Our target was a bacterial GTP cyclohydrolase, or possibly one domain of it, and our binder was an antibody Fv.

Target sequence: MFLIELTYIRDLAYIDSLLRAHNAFLQQHYDAGHFLFSGRKVPREGGLIVANFSSLQAAHEAIQQDPFYQYGAAEYRFIEFAPTRVHPDAQQQFEHVVNNN

Starting antibody: VH: DVQLQESGPSLVKPSQTLSLTCSVTGDSISIKAWSWIRKFPGNRLEYMGYVTRSGNTYYNPSLKSRISITRDTSKNQYYLDLNSVTTEDTATYYCANLDGDYWGQGTLVTVSA VL: DIVLTQSPATLSVTPGNSVSLSCRASQSTLGPLHWYQQKSHESPRLLIKATTTLASGIPSRFSGSGSGTDFTLSINSVETEDFGMYFCQQDHGRLRTFGGGTKLEIK

Backbone model:
């Protein structure tokens, strides 16, 4: 699992001009089962994506498809983690990524 | 209030390196991206390149072998070095943030023997 | 490489009239287009960012529009302080280019 942090380096007018294309990129990876949830930072200085990729290389290759990457609008940090706990109400949704050992 | 100020020589000889400093006050250079732009005689503007908050640099392909943009976050300054100048490099040089909200006043640099 | 062609090169207008300045890109991109004003002996001033967004402190008589390859800066009821040079700037990825400029002058 990866936590992918986006940090904007352009103003919000520039970010918003790319937002429709960025959302299409997100949807493609949600549909592929790669992205589990995502959202904006508070305050709105970037975003976070919780992603299931087999490797750091696969996560990097996916990010190269992001319009924010392609246009140099954001910079990215990748944190790999191994999920070991999930709330019982979400157990079925996350059982494929959680290791309860 | 963010302010930018260019400094450096007004005259440079051909084949030398043009070196300019941009001093930034009112904001930290480490949280934004910063650029160099020049204006030639005849009102033509050229975007030279920029440095990102993480220190990555991106240059106009026409300058890529001659240009270097560096920064010193402890001094809140960033720099332009343009190598092997010719009279074609005579221009007014501006520093600005990447989004173009803040510009220095510009400094005229003449390249002449 | 994206070439921006601004037209006309010079535009003469009587104050109080409205004008439109054209910027045409050699190819379509997702990248937004910006507009700058530059008066004699001054630094460029950002007018319009991301094609349509008014920059801070810019009067509402300025507006930007366009998409694809065709972009327009409009000035409703030109004032004497508006005379000067106008540049469009394409912001495609990590490549940035300026148009050749339009000079707005008094008729």
């Amino acid at each position: 699992m990866f936590l992918i942090e986006l940090t904007y380096i352009r103003d919000l007018a520039y970010i918003d001009s790319l937002l429709r294309a960025h959302n299409a990129f997100l949807q493609q990876h949600y549909d592929a089962g790669h992205f589990l949830f995502s959202g904006r930072k508070v305050p709105r200085e970037g975003g976070l994506i919780v992603a299931n990729f087999s490797s750091l290389q696969a996560a990097h290759e996916a990010i190269q498809q992001d319009p924010f990457y392609q246009y140099g609008a954001a910079e990215y940090r990748f944190i790999e983690f191994a999920p070991t706990r999930v709330h019982p109400d979400a157990q079925q949704q996350f059982e494929h990524v959680v290791n309860n050992n | 209030d963010v302010q930018l100020q260019e400094s450096g020589p007004s005259l440079v000889k051909p084949s030398q390196t043009l070196s300019l400093t941009c001093s930034v006050t009112g904001d930290s250079i480490s949280i934004k991206a910063w650029s160099w732009i020049r204006k030639f005689p005849g009102n033509r503007l050229e975007y030279m390149g920029y440095v990102t908050r993480s220190g990555n640099t991106y240059y106009n392909p026409s300058l890529k072998s001659r240009i270097s943009i560096t920064r010193d976050t402890s001094k809140n300054q960033y720099y332009l070095d343009l190598n092997s100048v010719t009279t074609e490099d005579t221009a007014t040089y501006y520093c600005a943030n990447l989004d173009g909200d803040y510009w220095g006043q510009g400094t005229l640099v003449t390249v002449s023997a | 490489d994206i070439v921006l062609t601004q037209s006309p090169a010079t535009l003469s207008v009587t104050p109080g009239n409205s004008v439109s300045l054209s910027c045409r890109a050699s190819q379509s991109t997702l990248g937004p287009l910006h507009w700058y004003q530059q008066k004699s002996h001054e630094s460029p001033r950002l007018l319009i960012k991301a094609t349509t967004t008014l920059a801070s402190g810019i009067p509402s008589r300025f507006s930007g529009s366009g998409s694809g390859t065709d972009f327009t800066l409009s000035i409703n009821s030109v004032e004497t302080e508006d005379f000067g040079m106008y540049f469009c700037q394409q912001d495609h990825g990590r490549l940035r280019t300026f148009g050749g400029g339009t000079k707005l002058e008094i008729k």

The site spanned a loop carrying I9, R10 and D11, helical stretches around Y14 and Y71, and a strand bearing E75. Target residues have no prefix, while H: and L: mark the antibody's heavy and light chains, each numbered sequentially rather than by an antibody scheme. All structures and binding effects here came from computation, not experiment. Each round mutated the best design so far, the incumbent, and was compared with it.

## Round 1

We began with H:I29->V + H:A33->H + L:R96->L. H:I29 had no stable target contact, H:A33 grazed I9, and L:R96 sat near the like-charged R10.

The variant came out far ahead in the prediction and became the incumbent. H:V29 stayed off the target, H:H33 packed against I9, and L:L96 only brushed R10. Nearby, H:N56 and H:Y58 engaged E75. Better cover for the hydrophobic I9 and less repulsion at R10 may both have helped.

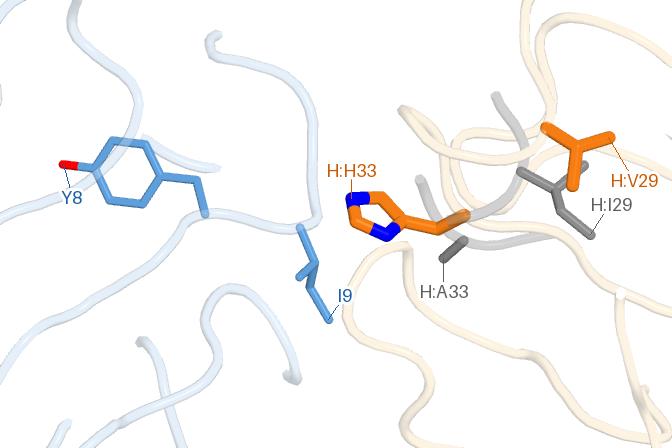
H:A33->H and H:I29->V beside Y8 and I9, with old side chains gray, new ones orange and target residues blue. The close-ups each come from a single predicted structure, whose polar contacts are dashed; the text follows the consensus of the predictions, so the two can differ.

## Round 2

Next came H:R53->S + H:S54->R + H:D99->P. H:R53 had no lasting contact, and H:S54 hydrogen-bonded to E75. H:D99 formed a salt bridge with R10 and bonded to the D11 backbone, despite that residue's like charge.

This ranked far lower. The pose shifted, and although H:R54 paired with E75, H:N56 and H:Y58 let go of it. Proline could supply neither of the aspartate's polar interactions, plausibly a major cost.

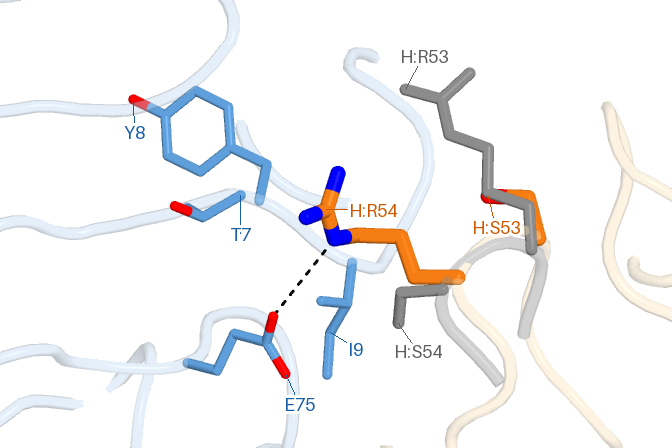
H:S54->R and H:R53->S near T7, I9 and E75, with the old binder overlaid on the new pose.

## Round 3

H:Y50->Q + L:T53->N replaced a tyrosine that grazed I9 and a threonine resting on A13.

Binding was predicted to be greatly impaired. Neither new residue held a contact, the antibody moved, and H:T52 and H:N56 lost their hold on E75. The tyrosine may have supported its loop more than its marginal contact suggested.

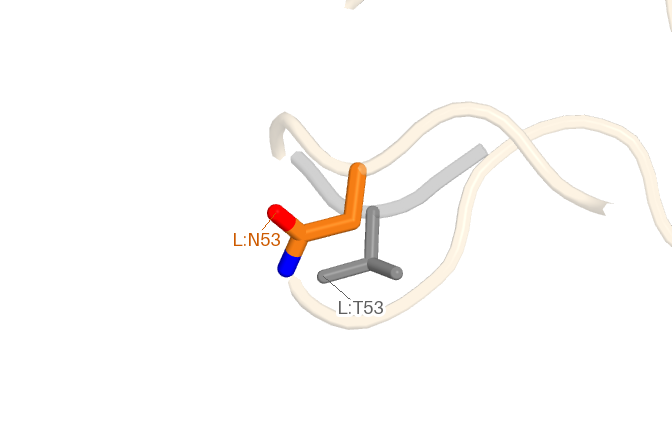
L:T53->N, with the old binder overlaid on the new pose and no target residue near enough to draw.

## Round 4

In H:S54->N + L:P32->M, the serine had bonded to E75, and the proline had nestled against Y14, L18 and Y71.

The pair fell far behind in the prediction. Yet H:N54 kept the bond, and L:M32 kept the packing and added S17. Elsewhere, L:T29 left Y71 and L:H34 lost its bond to R10. Perhaps proline's rigidity had held this light-chain loop in place.

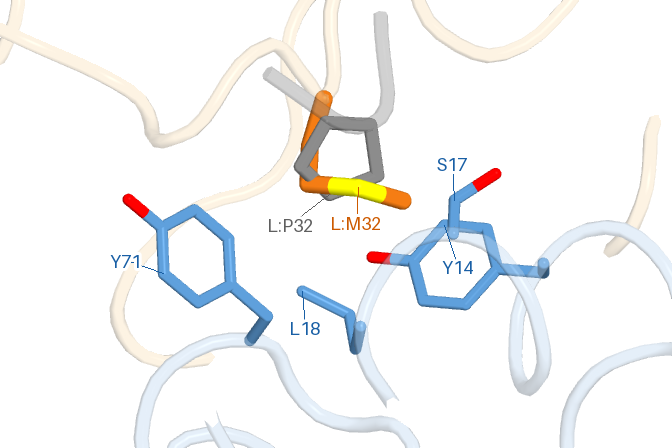
L:P32->M among Y14, S17, L18 and Y71.

## Round 5

H:H33->F + H:D99->R + L:Q90->W changed a contact with I9, the salt-bridge partner of R10, and a glutamine with no regular target contact.

The design ranked far lower, and no reliable pose emerged. Arginine facing R10 could have turned attraction into repulsion, though either new aromatic ring might also have interfered.

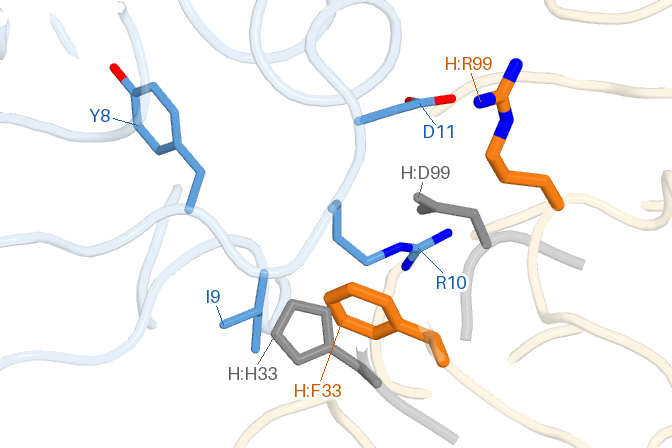
H:D99->R and H:H33->F with Y8, I9, R10 and D11.

## Round 6

We then tried H:L98->I + L:T29->D + L:P32->S. The leucine lay against I9 and R10, the threonine against Y71, and the proline against Y14, L18 and Y71.

This combination came out behind in the prediction. H:I98 preserved its contacts, and L:D29 added a hydrogen bond to Y71. L:S32 bonded to S17 but gave up L18 and Y71, while H:Y58 released E75. The new polar bonds apparently did not repay those losses.

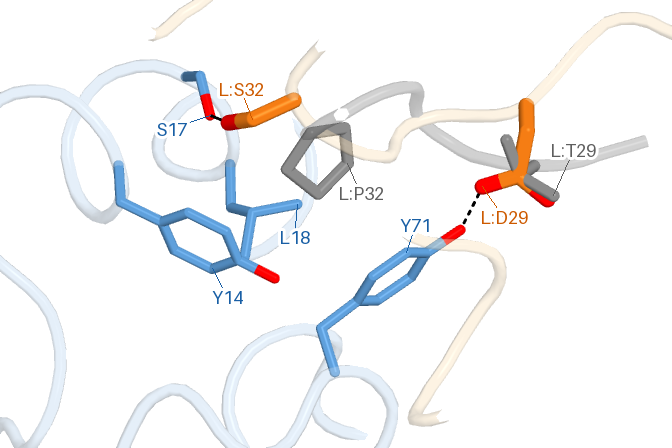
L:P32->S and L:T29->D near Y14, S17, L18 and Y71.

## Round 7

H:R53->K + H:Y58->H + L:P32->K altered an arginine without stable contacts, a hydrogen-bond donor to E75, and the proline on the Y14 patch.

The prediction put it far behind, without a trustworthy pose. Histidine might not have reached E75, and charged lysine seemed a poor match for a largely hydrophobic patch.

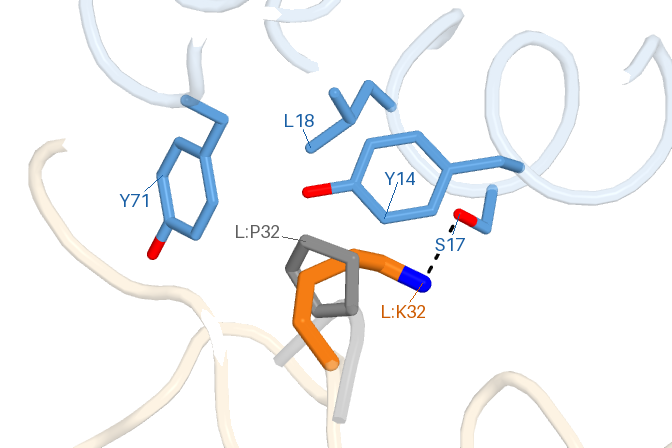
L:P32->K with Y14, S17, L18 and Y71.

## Round 8

H:Y50->I + H:R53->T + H:S54->H all fell in the second heavy-chain loop. The tyrosine skimmed I9, the arginine held no contact, and the serine bonded to E75.

A large impairment of binding was predicted. H:H54 still bonded to E75 and also reached T7, but H:Y58 lost E75 and H:L98 lost I9. Extra bulk at H:54, or removal of the tyrosine ring, may have unsettled these neighbours.

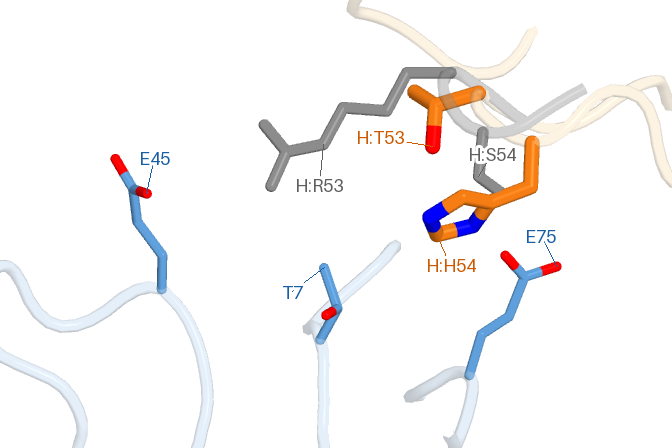
H:S54->H and H:R53->T near T7, E45 and E75.

## Round 9

With H:S54->I + L:L30->I + L:D91->E, we changed a bond to E75, a leucine holding Y71 through packing and a backbone hydrogen bond, and a salt bridge to R10.

It ranked far below the incumbent. L:E91 kept the bridge and engaged Y14, but L:I30 lost the backbone bond. H:I54 had no hydroxyl to offer E75, and H:N56 and H:Y58 withdrew too, probably leaving that carboxylate short of partners.

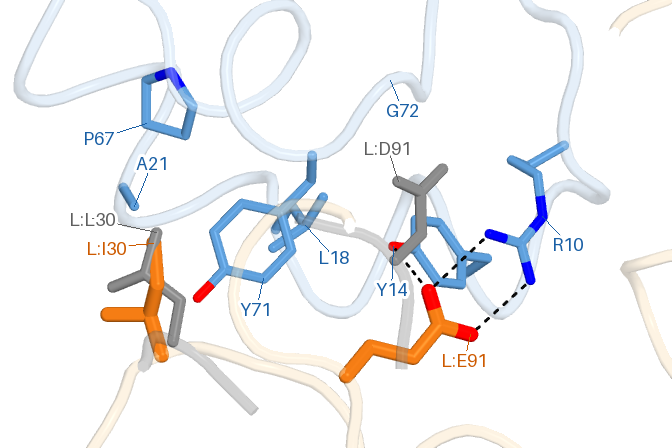
L:L30->I and L:D91->E with R10, Y14, L18, P67 and Y71.

## Round 10

L:D91->P + L:H92->D replaced that same light-chain partner of R10 and a histidine packed against Y71.

The mutations were predicted to improve binding, and this became the new incumbent. L:P91 gave up the salt bridge and packed on Y71, while L:D92 made no persistent contact. L:R94 gained packing and a backbone bond at Y69. Proline may have favorably shaped the loop, with H:D99 still available to pair with R10.

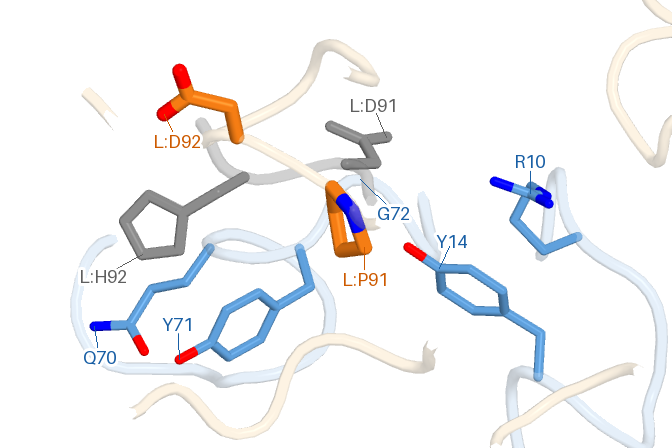
L:D91->P and L:H92->D near R10, Y14, Q70, Y71 and G72.

## Round 11

L:L30->A + L:G31->D shortened the leucine holding Y71 and added a side chain to a glycine that just brushed it.

The result ranked lower. L:A30 touched L18 instead, losing both packing and the backbone bond at Y71, while L:D31 only grazed S17. Loosening the grip on that tyrosine was the likely cost.

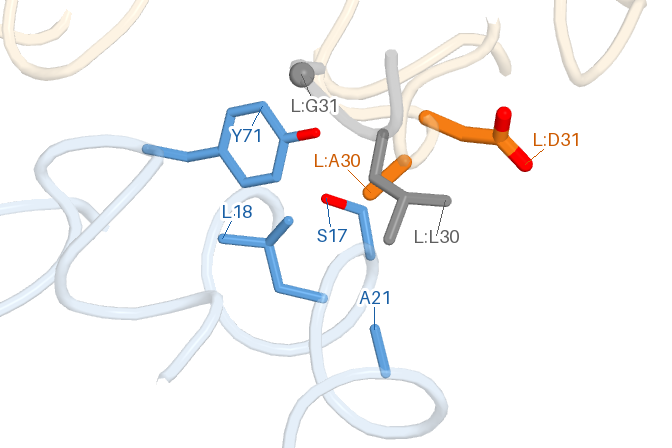
L:L30->A and L:G31->D near S17, L18, A21 and Y71.

## Round 12

H:L98->K + L:L30->F changed two leucines, the first lying against I9 and R10, the second against Y71.

This came out far behind in the prediction, and its pose was uncertain. Lysine would bring positive charge beside R10, and phenylalanine might have crowded Y71, but neither explanation was tested separately.

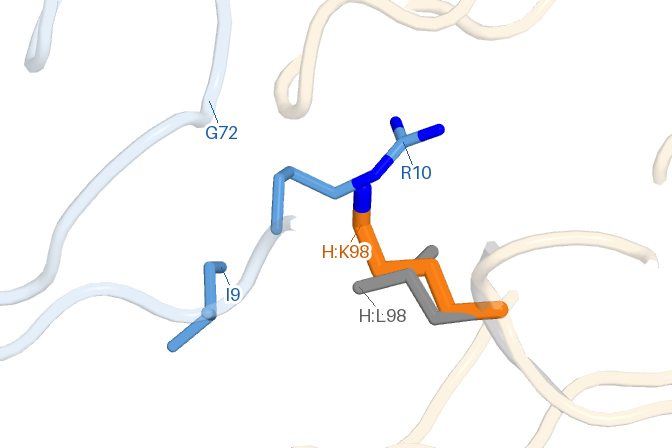
H:L98->K with I9, R10 and G72, the variant overlaid on the earlier design's pose.

## Round 13

L:L30->A + L:P91->F replaced two residues that both packed against Y71.

Predicted binding was strongly impaired. This time L:A30 retained its packing and backbone bond, so alanine did not inevitably break them. L:F91 contacted R10 and Y14 instead of Y71, and L:R94 stopped packing on Y69. The larger ring may have disturbed the loop's fit.

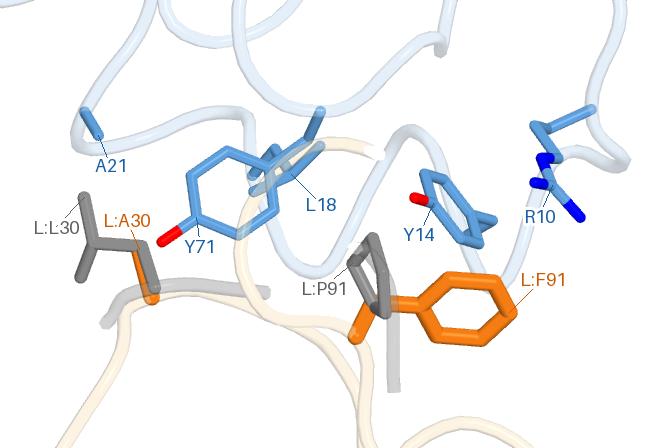
L:L30->A and L:P91->F among R10, Y14, L18, A21 and Y71.

## Round 14

H:Y50->I + H:D99->H revisited the tyrosine skimming I9 and the aspartate paired with R10.

The variant ranked much lower. H:I50 held no contact, and H:H99 bonded to the backbones of I9 and D11 but formed no salt bridge. Those bonds seemingly could not make up for losing the remaining acidic partner of R10, though the tyrosine's removal may have contributed.

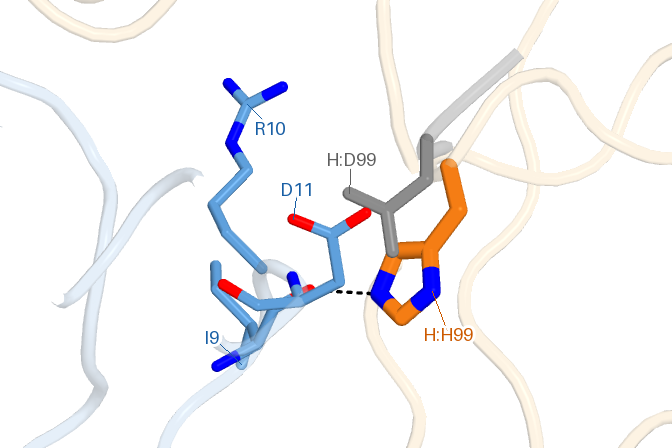
H:D99->H beside I9, R10 and D11.

## Round 15

In H:H33->A + L:P32->Q + L:G93->K, the histidine had covered I9, the proline had contacted Y14 and L18, and the glycine had brushed Q70, Y71 and G72.

The prediction placed this far behind. H:A33 hardly reached I9, yet L:Q32 added S17 and Y71, and L:K93 made a backbone bond with Q70. Uncovering I9 or changing the loops' conformational preferences could have outweighed these gains.

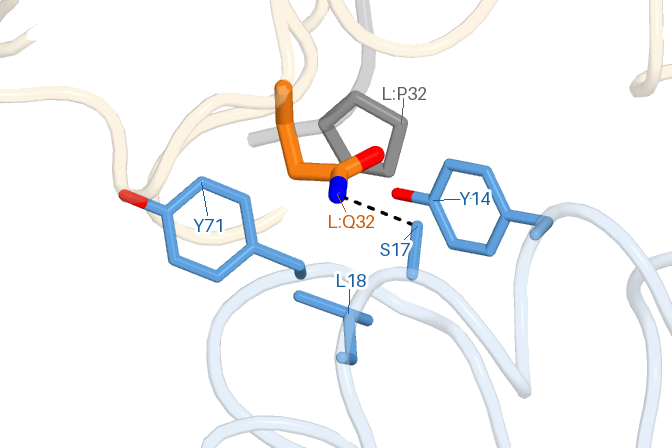
L:P32->Q with Y14, S17, L18 and Y71.

## Round 16

L:P32->W + L:H34->F + L:G93->Q enlarged that same proline and glycine, plus a histidine lightly touching R10 and Y14.

It ranked far lower. L:F34 packed on Y14, but L:W32 traded Y14 and L18 for S17. L:Q93 merely grazed Q70, and L:R94 lost its bond to the A74 backbone. The added bulk probably fitted poorly.

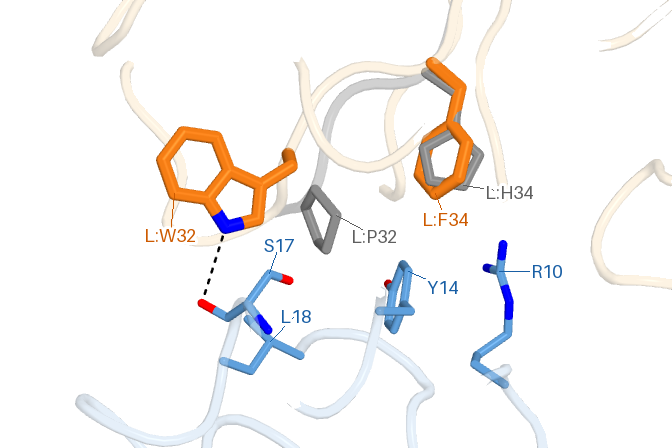
L:P32->W and L:H34->F near R10, Y14, S17 and L18.

## What the target wanted

The best design came from round 10 and carried H:I29->V + H:A33->H + L:D91->P + L:H92->D + L:R96->L. It ranked far higher than the start, with a confidently modelled interface.

Final antibody: VH: DVQLQESGPSLVKPSQTLSLTCSVTGDSVSIKHWSWIRKFPGNRLEYMGYVTRSGNTYYNPSLKSRISITRDTSKNQYYLDLNSVTTEDTATYYCANLDGDYWGQGTLVTVSA VL: DIVLTQSPATLSVTPGNSVSLSCRASQSTLGPLHWYQQKSHESPRLLIKATTTLASGIPSRFSGSGSGTDFTLSINSVETEDFGMYFCQQPDGRLLTFGGGTKLEIK

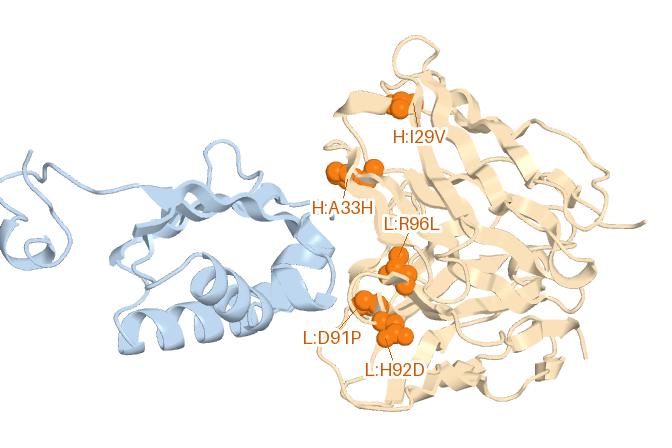
The final complex, with the target pale blue, the binder pale orange and side chains differing from the start as orange spheres.

No mutation was tested alone, so these preferences remained inferences. The predictions favored covering I9 with H:H33 and the aliphatic H:L98, and meeting the charged loop with an acid at H:99 for R10 and a base at L:49 for D11. Around E75, they favored neutral hydrogen-bond donors: H:T52, a small H:S54, H:N56 and H:Y58.

Across Y14, L18 and Y71, they favored compact packing from L:T29, L:L30 and the prolines L:P32 and L:P91, with L:R94 bonding to the backbones of Y69 and A74.

They argued against positive charge near R10, extra bulk at H:54, L:91 or L:93, and replacing H:Y50, H:D99 or L:P32. Additional contacts often accompanied a lower rank, so preserving the existing fit appeared to matter more than reaching for new partners.